Substitutions in a minibinder against a Solitalea DUF192 domain-containing protein

The target is a DUF192 domain-containing protein from Solitalea.

Target sequence: MIKNTAFYLLLATAVGITSCGGGSEAKKENIKSNEEITEIPEPKFLREGELSFIAKDGKELKKIDIEIADDQQQQEQGLMYRKSMADSQGMLFIFPDSDQRNFWMHNTFISLDIIYANEKNEIVKICKNAEPLNENQNLSSDKNAKYVIEVNGGFSDKYGLAEGDKISFKR

Starting binder: MEEEKRKLLEEAKKLIEKYGDLEIDFATFSEKYGISFIVLKGEGDNYFHIFFDEEGNLVVKPFRMKRRR

Structure prediction before any mutation:
């Protein structure tokens, strides 16, 4: 997801900082970091519904509990800062339109499978094992998608998901 | 949540004024998840995390995060 540029502009304006500082301040010491990223509060899983992955022959492959990201703020946050997720859990992104989608792993610490589905609930692309914190990956849907499902990396192989399979969800 | 958001933004403003080369990396003010925090990016792999601890105190903690870009 893309950073909120408008928020950054508002913060900078409200601060009223002029960057015309003296040259000697360029040697400011870096602030020593704490050793561990684990001190950042992580959102806890909040069940908002359920989703089933269904094979082309109609067999239910796996059913999961879902969180739902259906507005811009939730879609920008996604699974950022989560330290773990159960195989029985995932996040369903619902967009207002069907379009090509570009996802990324900004501040995302767990490996994910990113599953793209169209408006007919058909899986059109699976990006497997997206690497944590690697923003230089191609995680595009390539086809129009209305829905995106994020689950643990390796999920699709474990439960046999493929393009052409279906999703069915209930809020 | 408005009071927590205001305090977090004021602390971020203070840090940006003090260090000058910081930018917001991520910010959340979520009623849904009951969390609010700001992460500022400094030079290299250095960051600040601005949040409220379990006792409700505003805390600023530096940390390092290596990102592949």
């Amino acid at each position: 997801m893309i950073k909120n540029t408008a928020f950054y502009l508002l913060l900078a304006t409200a601060v009223g900082i002029t960057s015309c500082g003296g040259g000697s301040e360029a040697k400011k010491e870096n602030i020593k970091s704490n050793e561990e990223i684990t001190e950042i509060p992580e959102p806890k899983f909040l069940r908002e519904g359920e989703l089933s992955f269904i094979a082309k022959d109609g067999k239910e492959l796996k059913k999961i509990d879902i969180e739902i990201a259906d507005d811009q703020q939730q879609q920008e946050q996604g699974l950022m800062y989560r330290k773990s997720m159960a195989d029985s859990q995932g996040m369903l992104f619902i967009f207002p339109d069907s379009d090509q989608r570009n996802f990324w792993m900004h501040n995302t610490f767990i490996s994910l499978d990113i599953i793209y589905a169209n408006e007919k609930n058909e899986i059109v692309k699976i990006c497997k094992n997206a690497e944590p914190l690697n923003e230089n990956q191609n995680l595009s849907s390539d086809k129009n998608a209305k829905y995106v499902i994020e689950v643990n990396g390796g999920f699709s192989d474990k439960y046999g998901l493929a393009e052409g399979d279906k999703i069915s969800f209930k809020r | 949540m408005e009071e927590e958001k205001r305090k977090l933004l004021e602390e971020a403003k203070k840090l940006i004024e003090k260090y000058g080369d910081l930018e917001i990396d991520f910010a959340t003010f979520s009623e849904k998840y009951g969390i609010s925090f700001i992460v500022l990016k400094g030079e290299g792999d250095n960051y600040f995390h601005i949040f409220f601890d379990e006792e409700g105190n505003l805390v600023v903690k530096p940390f390092r995060m290596k990102r592949r870009r």

Nothing here has been measured: every structure and every effect on binding is a model's prediction.

Given K32V in round one, the binder is expected to fall short of its parent, the best design so far, in binding the target. The loop lysine lies against target L46, forms a salt bridge with E48, and hydrogen bonds to Q74 and the I68 backbone. The variant cannot be placed reliably, plausibly because valine has neither that reach nor that charge.

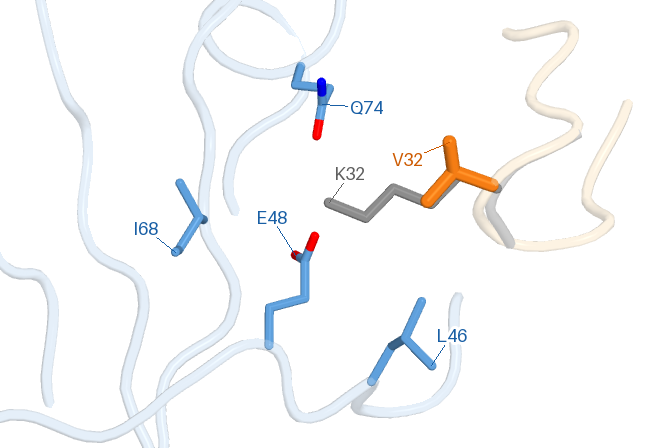
K32V overlaid on the parent's pose near target L46, E48, I68 and Q74, with the old side chain gray, the new one orange and target residues blue. Throughout, dashed lines are the polar contacts of just the one model drawn; the text goes by what most predictions agree on, which may be fewer bonds.

In round two, the predicted effect of E17M + I24E + F48V on affinity is detrimental. Only I24 has a steady contact in the parent, with target L11, and glutamate is a poor partner for leucine. The variant's pose is uncertain, though, and any of the three could be responsible.

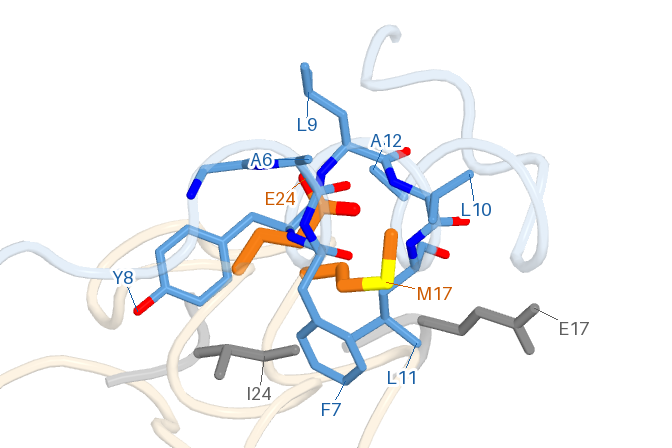
I24E and E17M overlaid on the parent's pose beside target T5 through A12.

If A27P + T28F + E43K is made in round three, binding is likely to be better. Proline turns a glancing contact with target F7 into real packing. F28 trades threonine's hydrogen bond to target Q77 for a broad face against P43 and Q77, while K43 has no steady contact. The pose shifts, and binder Y33 gains a hydrogen bond to target R82. Added nonpolar contact may explain the gain, and this variant becomes the parent.

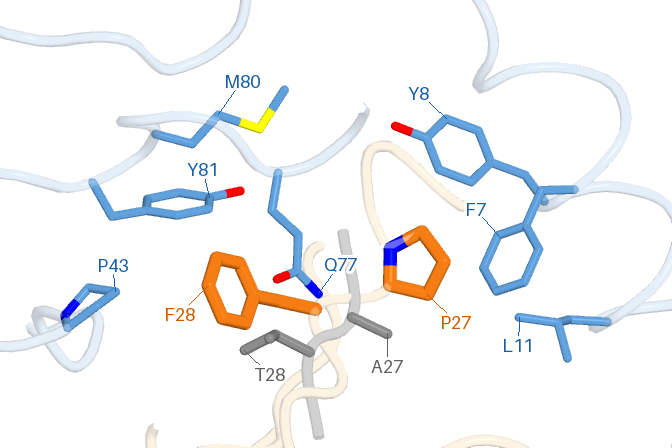
T28F and A27P with target F7, Y8, L11, P43, Q77, M80 and Y81.

Round four tries K13V + K32D + R67H, with a large loss of affinity predicted. No dependable pose emerges. Aspartate would put a negative charge near target E48, and histidine is poorly suited to keeping R67's salt bridge with target E135 and hydrogen bond to N107. Either could hurt; K13 has no steady contact to lose.

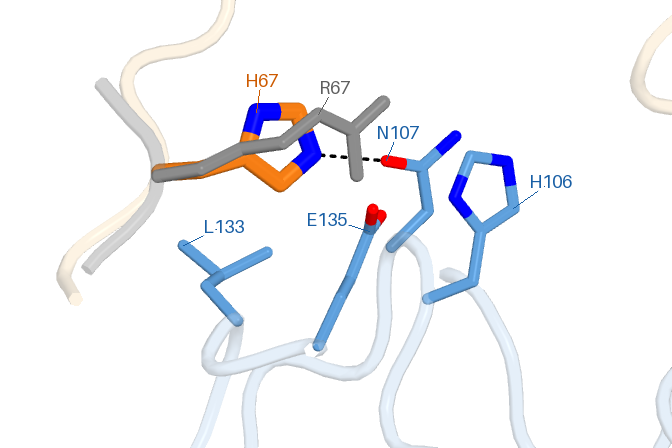
R67H with target H106, N107, L133 and E135.

Given D25S + D53G in round five, the variant is expected to bind far less well than the parent. D25 hydrogen bonds to target H106 and N107, and D53 pairs with target K27. The new pose is unresolved, but removing both carboxylates presumably undoes these polar links.

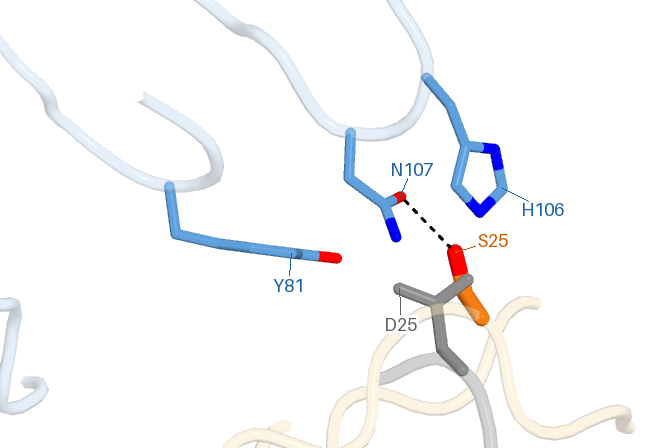
D25S with target Y81, H106 and N107.

In round six, the computed effect of F51H on affinity is strongly beneficial. F51 has no steady contact in this parent, whereas histidine rests against target P41. As the pose shifts, binder F37 moves from target Y81 to P43, F63 picks up Y81, and R67 meets H106; hydrogen bonds to target Q73 and R82 disappear. A smaller, more polar ring may allow better seating, though the contacts hardly explain so large a gain. H51 is carried forward.

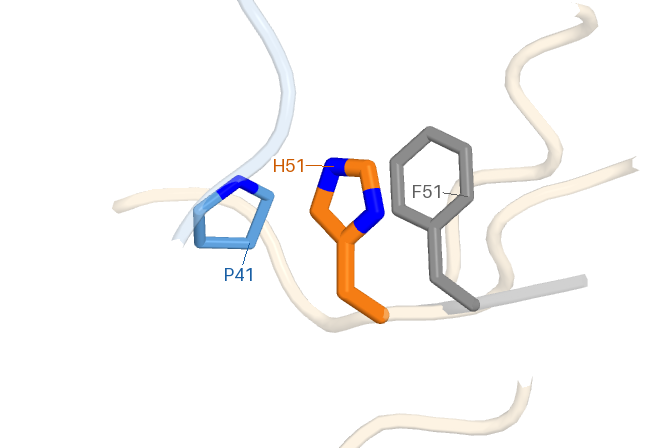
F51H with target P41.

If I35L + K61A is made in round seven, binding is likely to improve. Leucine lies against target P41 and P43, where isoleucine met P41 and E42, perhaps a better nonpolar match. A61 gives up a salt bridge with target E39 and touches N34. In the shifted pose, binder D25, F28 and F29 gain contacts with target H106, Y81 and Q73, respectively, while F26, Y33 and F37 shed some packing. Both substitutions enter the parent.

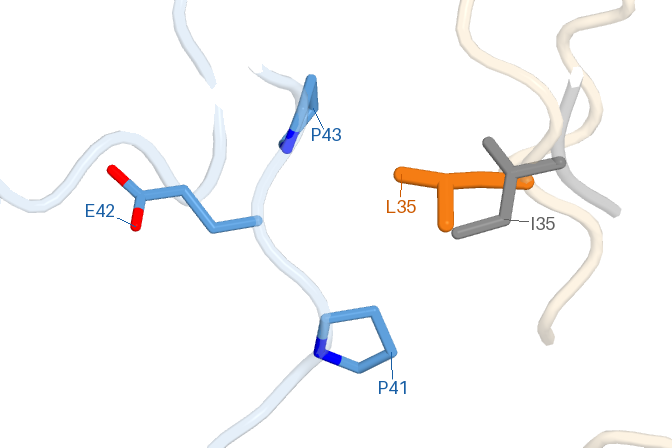
I35L with target P41, E42 and P43.

Round eight tests F28M, and the prediction is a steep drop in affinity. Methionine keeps target Q77 and Y81 but misses P43. Binder L35 also loses target P41, and K32 stops lying against E48. This lone substitution suggests that a flexible chain cannot replace the flat ring spanning this patch.

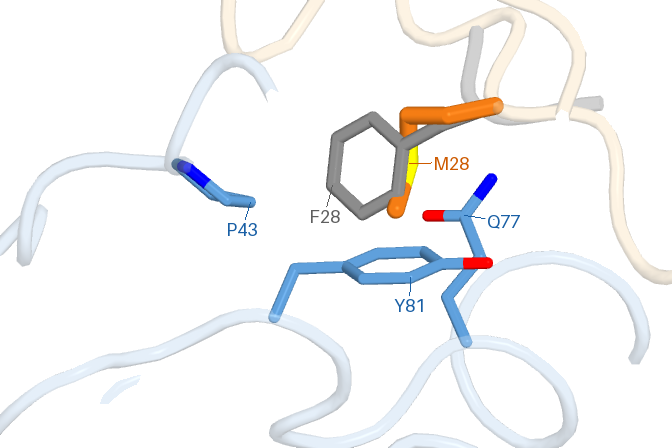
F28M with target P43, Q77 and Y81.

Given K14M + F37D + K66F in round nine, the variant is expected to fall far short of the parent in binding. It has no reliable pose. F37D is the natural suspect, putting a charge where a ring covers target I40, P41 and Y81. K14 has no steady contact and K66 only grazes target L133, but neither is tested separately.

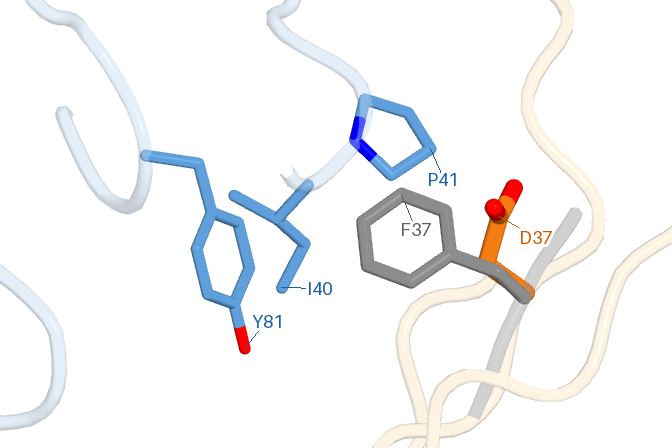
F37D overlaid on the parent's pose near target I40, P41 and Y81.

In round ten, the modelled effect of L35V + N57D + P62A on affinity is unfavorable. The shorter valine only brushes target P41, E42 and P43, and D57 loses contact with target K32. A62 abandons proline's packing against target N34 and E36 and its backbone hydrogen bonding to T38. The shifted pose offers new contacts, including binder R69 with target E135, but these apparently do not compensate.

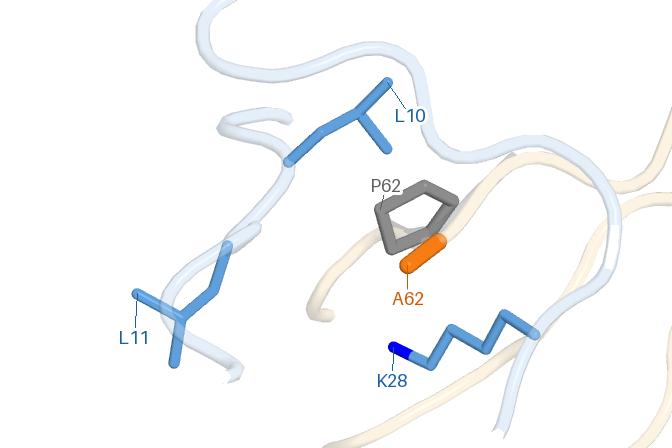
P62A with target L10, L11 and K28, the old binder overlaid on the new pose.

If I24G + V59L is made in round eleven, binding is likely to be much poorer. Glycine removes the side chain that meets target L11 and V15 and may loosen the binder's strand. V59 merely skims target K32 and N34, and without a trustworthy pose, leucine's effect is unclear.

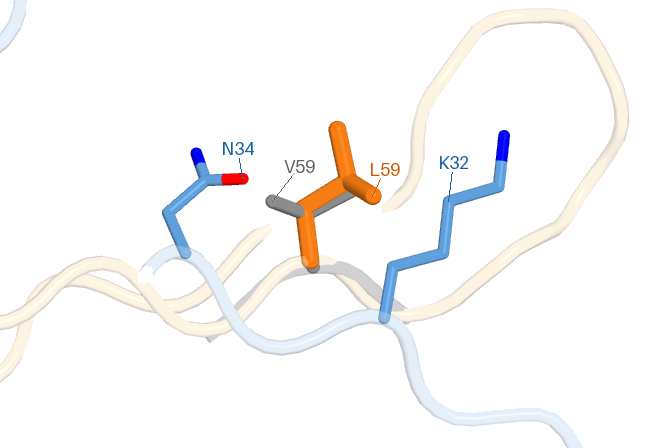
V59L overlaid on the parent's pose near target K32 and N34.

Round twelve brings K5R + F28Y, with a loss of affinity predicted. Tyrosine keeps the contacts with target P43, Q77 and Y81, while R5 loses a faint touch on Q73. The pose moves and binder F37 leaves target I40. The added hydroxyl may fit badly, but the contacts do not settle the cause.

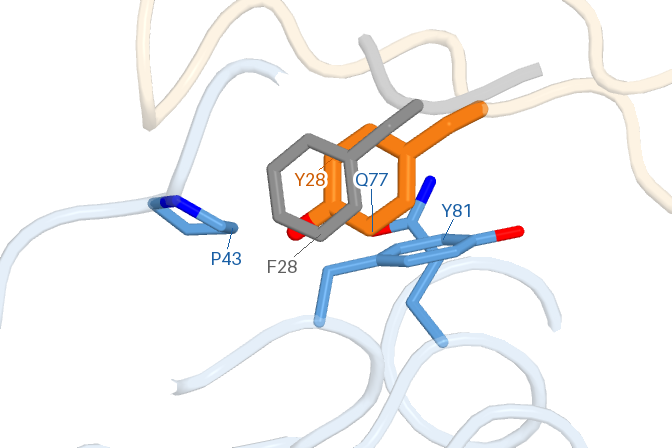
F28Y with target P43, Q77 and Y81.

Given F26Y in round thirteen, the variant is expected to roughly equal the parent in binding. The ring retains target Q77 and M80 and exchanges F7 for Y81. The pose shifts, with gains around target P41 and E42 and losses at I40, E48 and H106. A hydroxyl seems tolerated here, but the parent keeps F26.

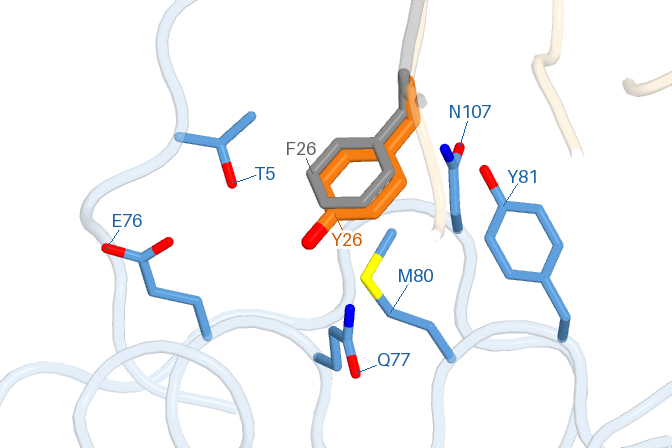
F26Y with target T5, E76, Q77, M80, Y81 and N107, the old binder overlaid on the new pose.

In round fourteen, the predicted effect of L15W on affinity is strongly detrimental. This helix position has no steady contact until tryptophan reaches target K28. The pose shifts and, despite some gains elsewhere, binder F37 comes off target I40 and P41. The bulky ring may buy a peripheral contact at the expense of more useful packing.

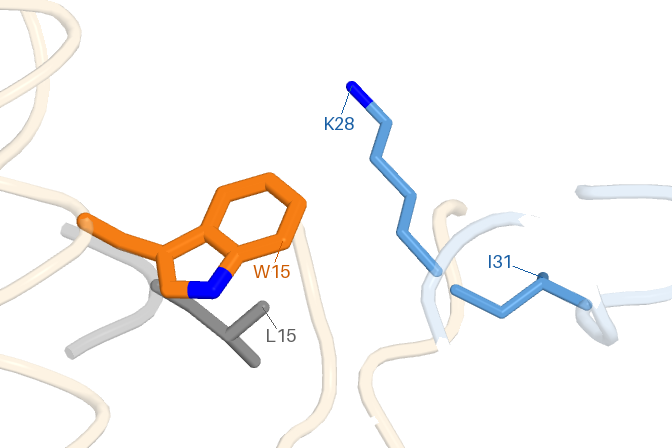
L15W with target K28 and I31.

If K32Y + A61Q + R68K is made in round fifteen, binding is likely to be far weaker. Tyrosine still lies against target L46 and E48 but loses the salt bridge and the hydrogen bonds to I68 and Q74. Q61 moves from target N34 to K32, S33 and E35, and K68 preserves the salt bridge to target E131. The pose also shifts. K32Y is the likeliest cause, consistent with round one.

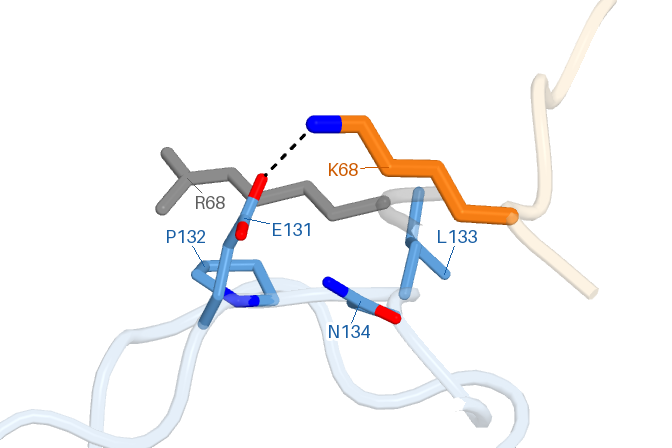
R68K with target E131, P132, L133 and N134.

Round sixteen tries L58F + A61P, and a gain of affinity is predicted. F58 actually loses leucine's contact with target I31 and its backbone hydrogen bonds to target N30 and K32. P61 sits against target T38 instead of N34. Binder K13 now meets target I17, and K18 pairs with E29. Proline may stiffen the loop usefully, though its share is not isolated. This becomes the parent.

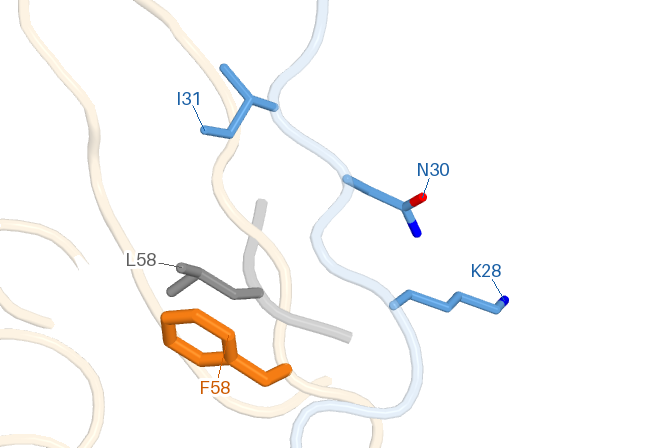
L58F with target K28, N30 and I31.

Given F58S + R68F in round seventeen, the variant is expected to bind far worse than the parent. Serine only grazes target N30 and I31. F68 lies against target L133 but forfeits arginine's E131 salt bridge, N134 contact and backbone hydrogen bond to L133. The shifted pose also breaks binder H49's hydrogen bonds and K18's salt bridge. Lost polar pairing probably contributes, and serine might also disturb the binder's fold.

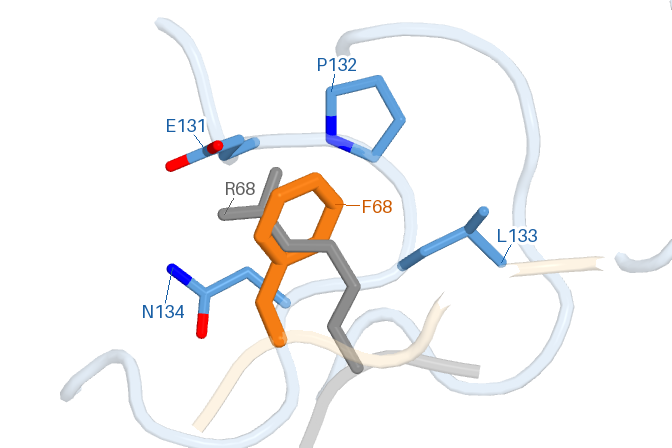
R68F with target E131, P132, L133 and N134.

In round eighteen, the computed effect of H49S on affinity is severely detrimental. Histidine hydrogen bonds to target T38 and the E39 backbone while resting against I40 and P41. Serine is probably too small to do both jobs, and the variant cannot be positioned with confidence.

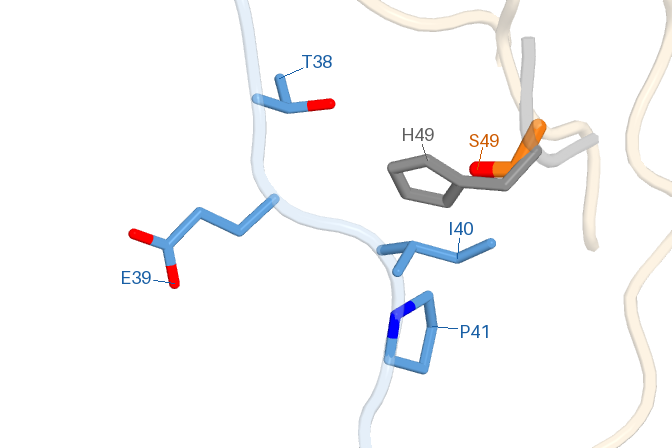
H49S overlaid on the parent's pose near target T38, E39, I40 and P41.

The best design is the round sixteen variant, carrying A27P + T28F + I35L + E43K + F51H + L58F + K61P relative to the start. It is predicted to bind far better than the starting binder, with a confidently modelled interface.

Final binder: MEEEKRKLLEEAKKLIEKYGDLEIDFPFFSEKYGLSFIVLKGKGDNYFHIHFDEEGNFVVPPFRMKRRR

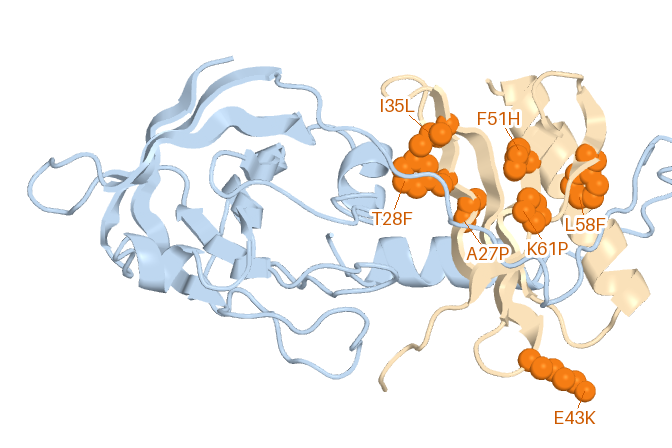
The whole final complex, with the target pale blue, the binder pale orange and side chains differing from the start as orange spheres.

For this target, the predictions favor nonpolar coverage of its I40, P41, P43, Q77, M80 and Y81. On the binder, that means phenylalanine at 28 and 37, leucine at 35, and phenylalanine or tyrosine at 26. Around this patch they favor lysine at 32 for target E48, I68 and Q74, and histidine at 49 for target T38 through P41. Histidine at 51 is also favored, although it has no steady contact in the final model.

Evidence from combined substitutions, which is less certain, supports binder D25 facing target H106 and N107, prolines at 61 and 62 beside target T38, a hydrophobic residue at 24, and positive charges at 67 and 68 for target E135 and E131. The predictions argue against removing the charge at 32, shrinking 49, swapping the ring at 28 for a flexible chain or putting tryptophan at 15, and more tentatively against acidic residues at 24 and 37.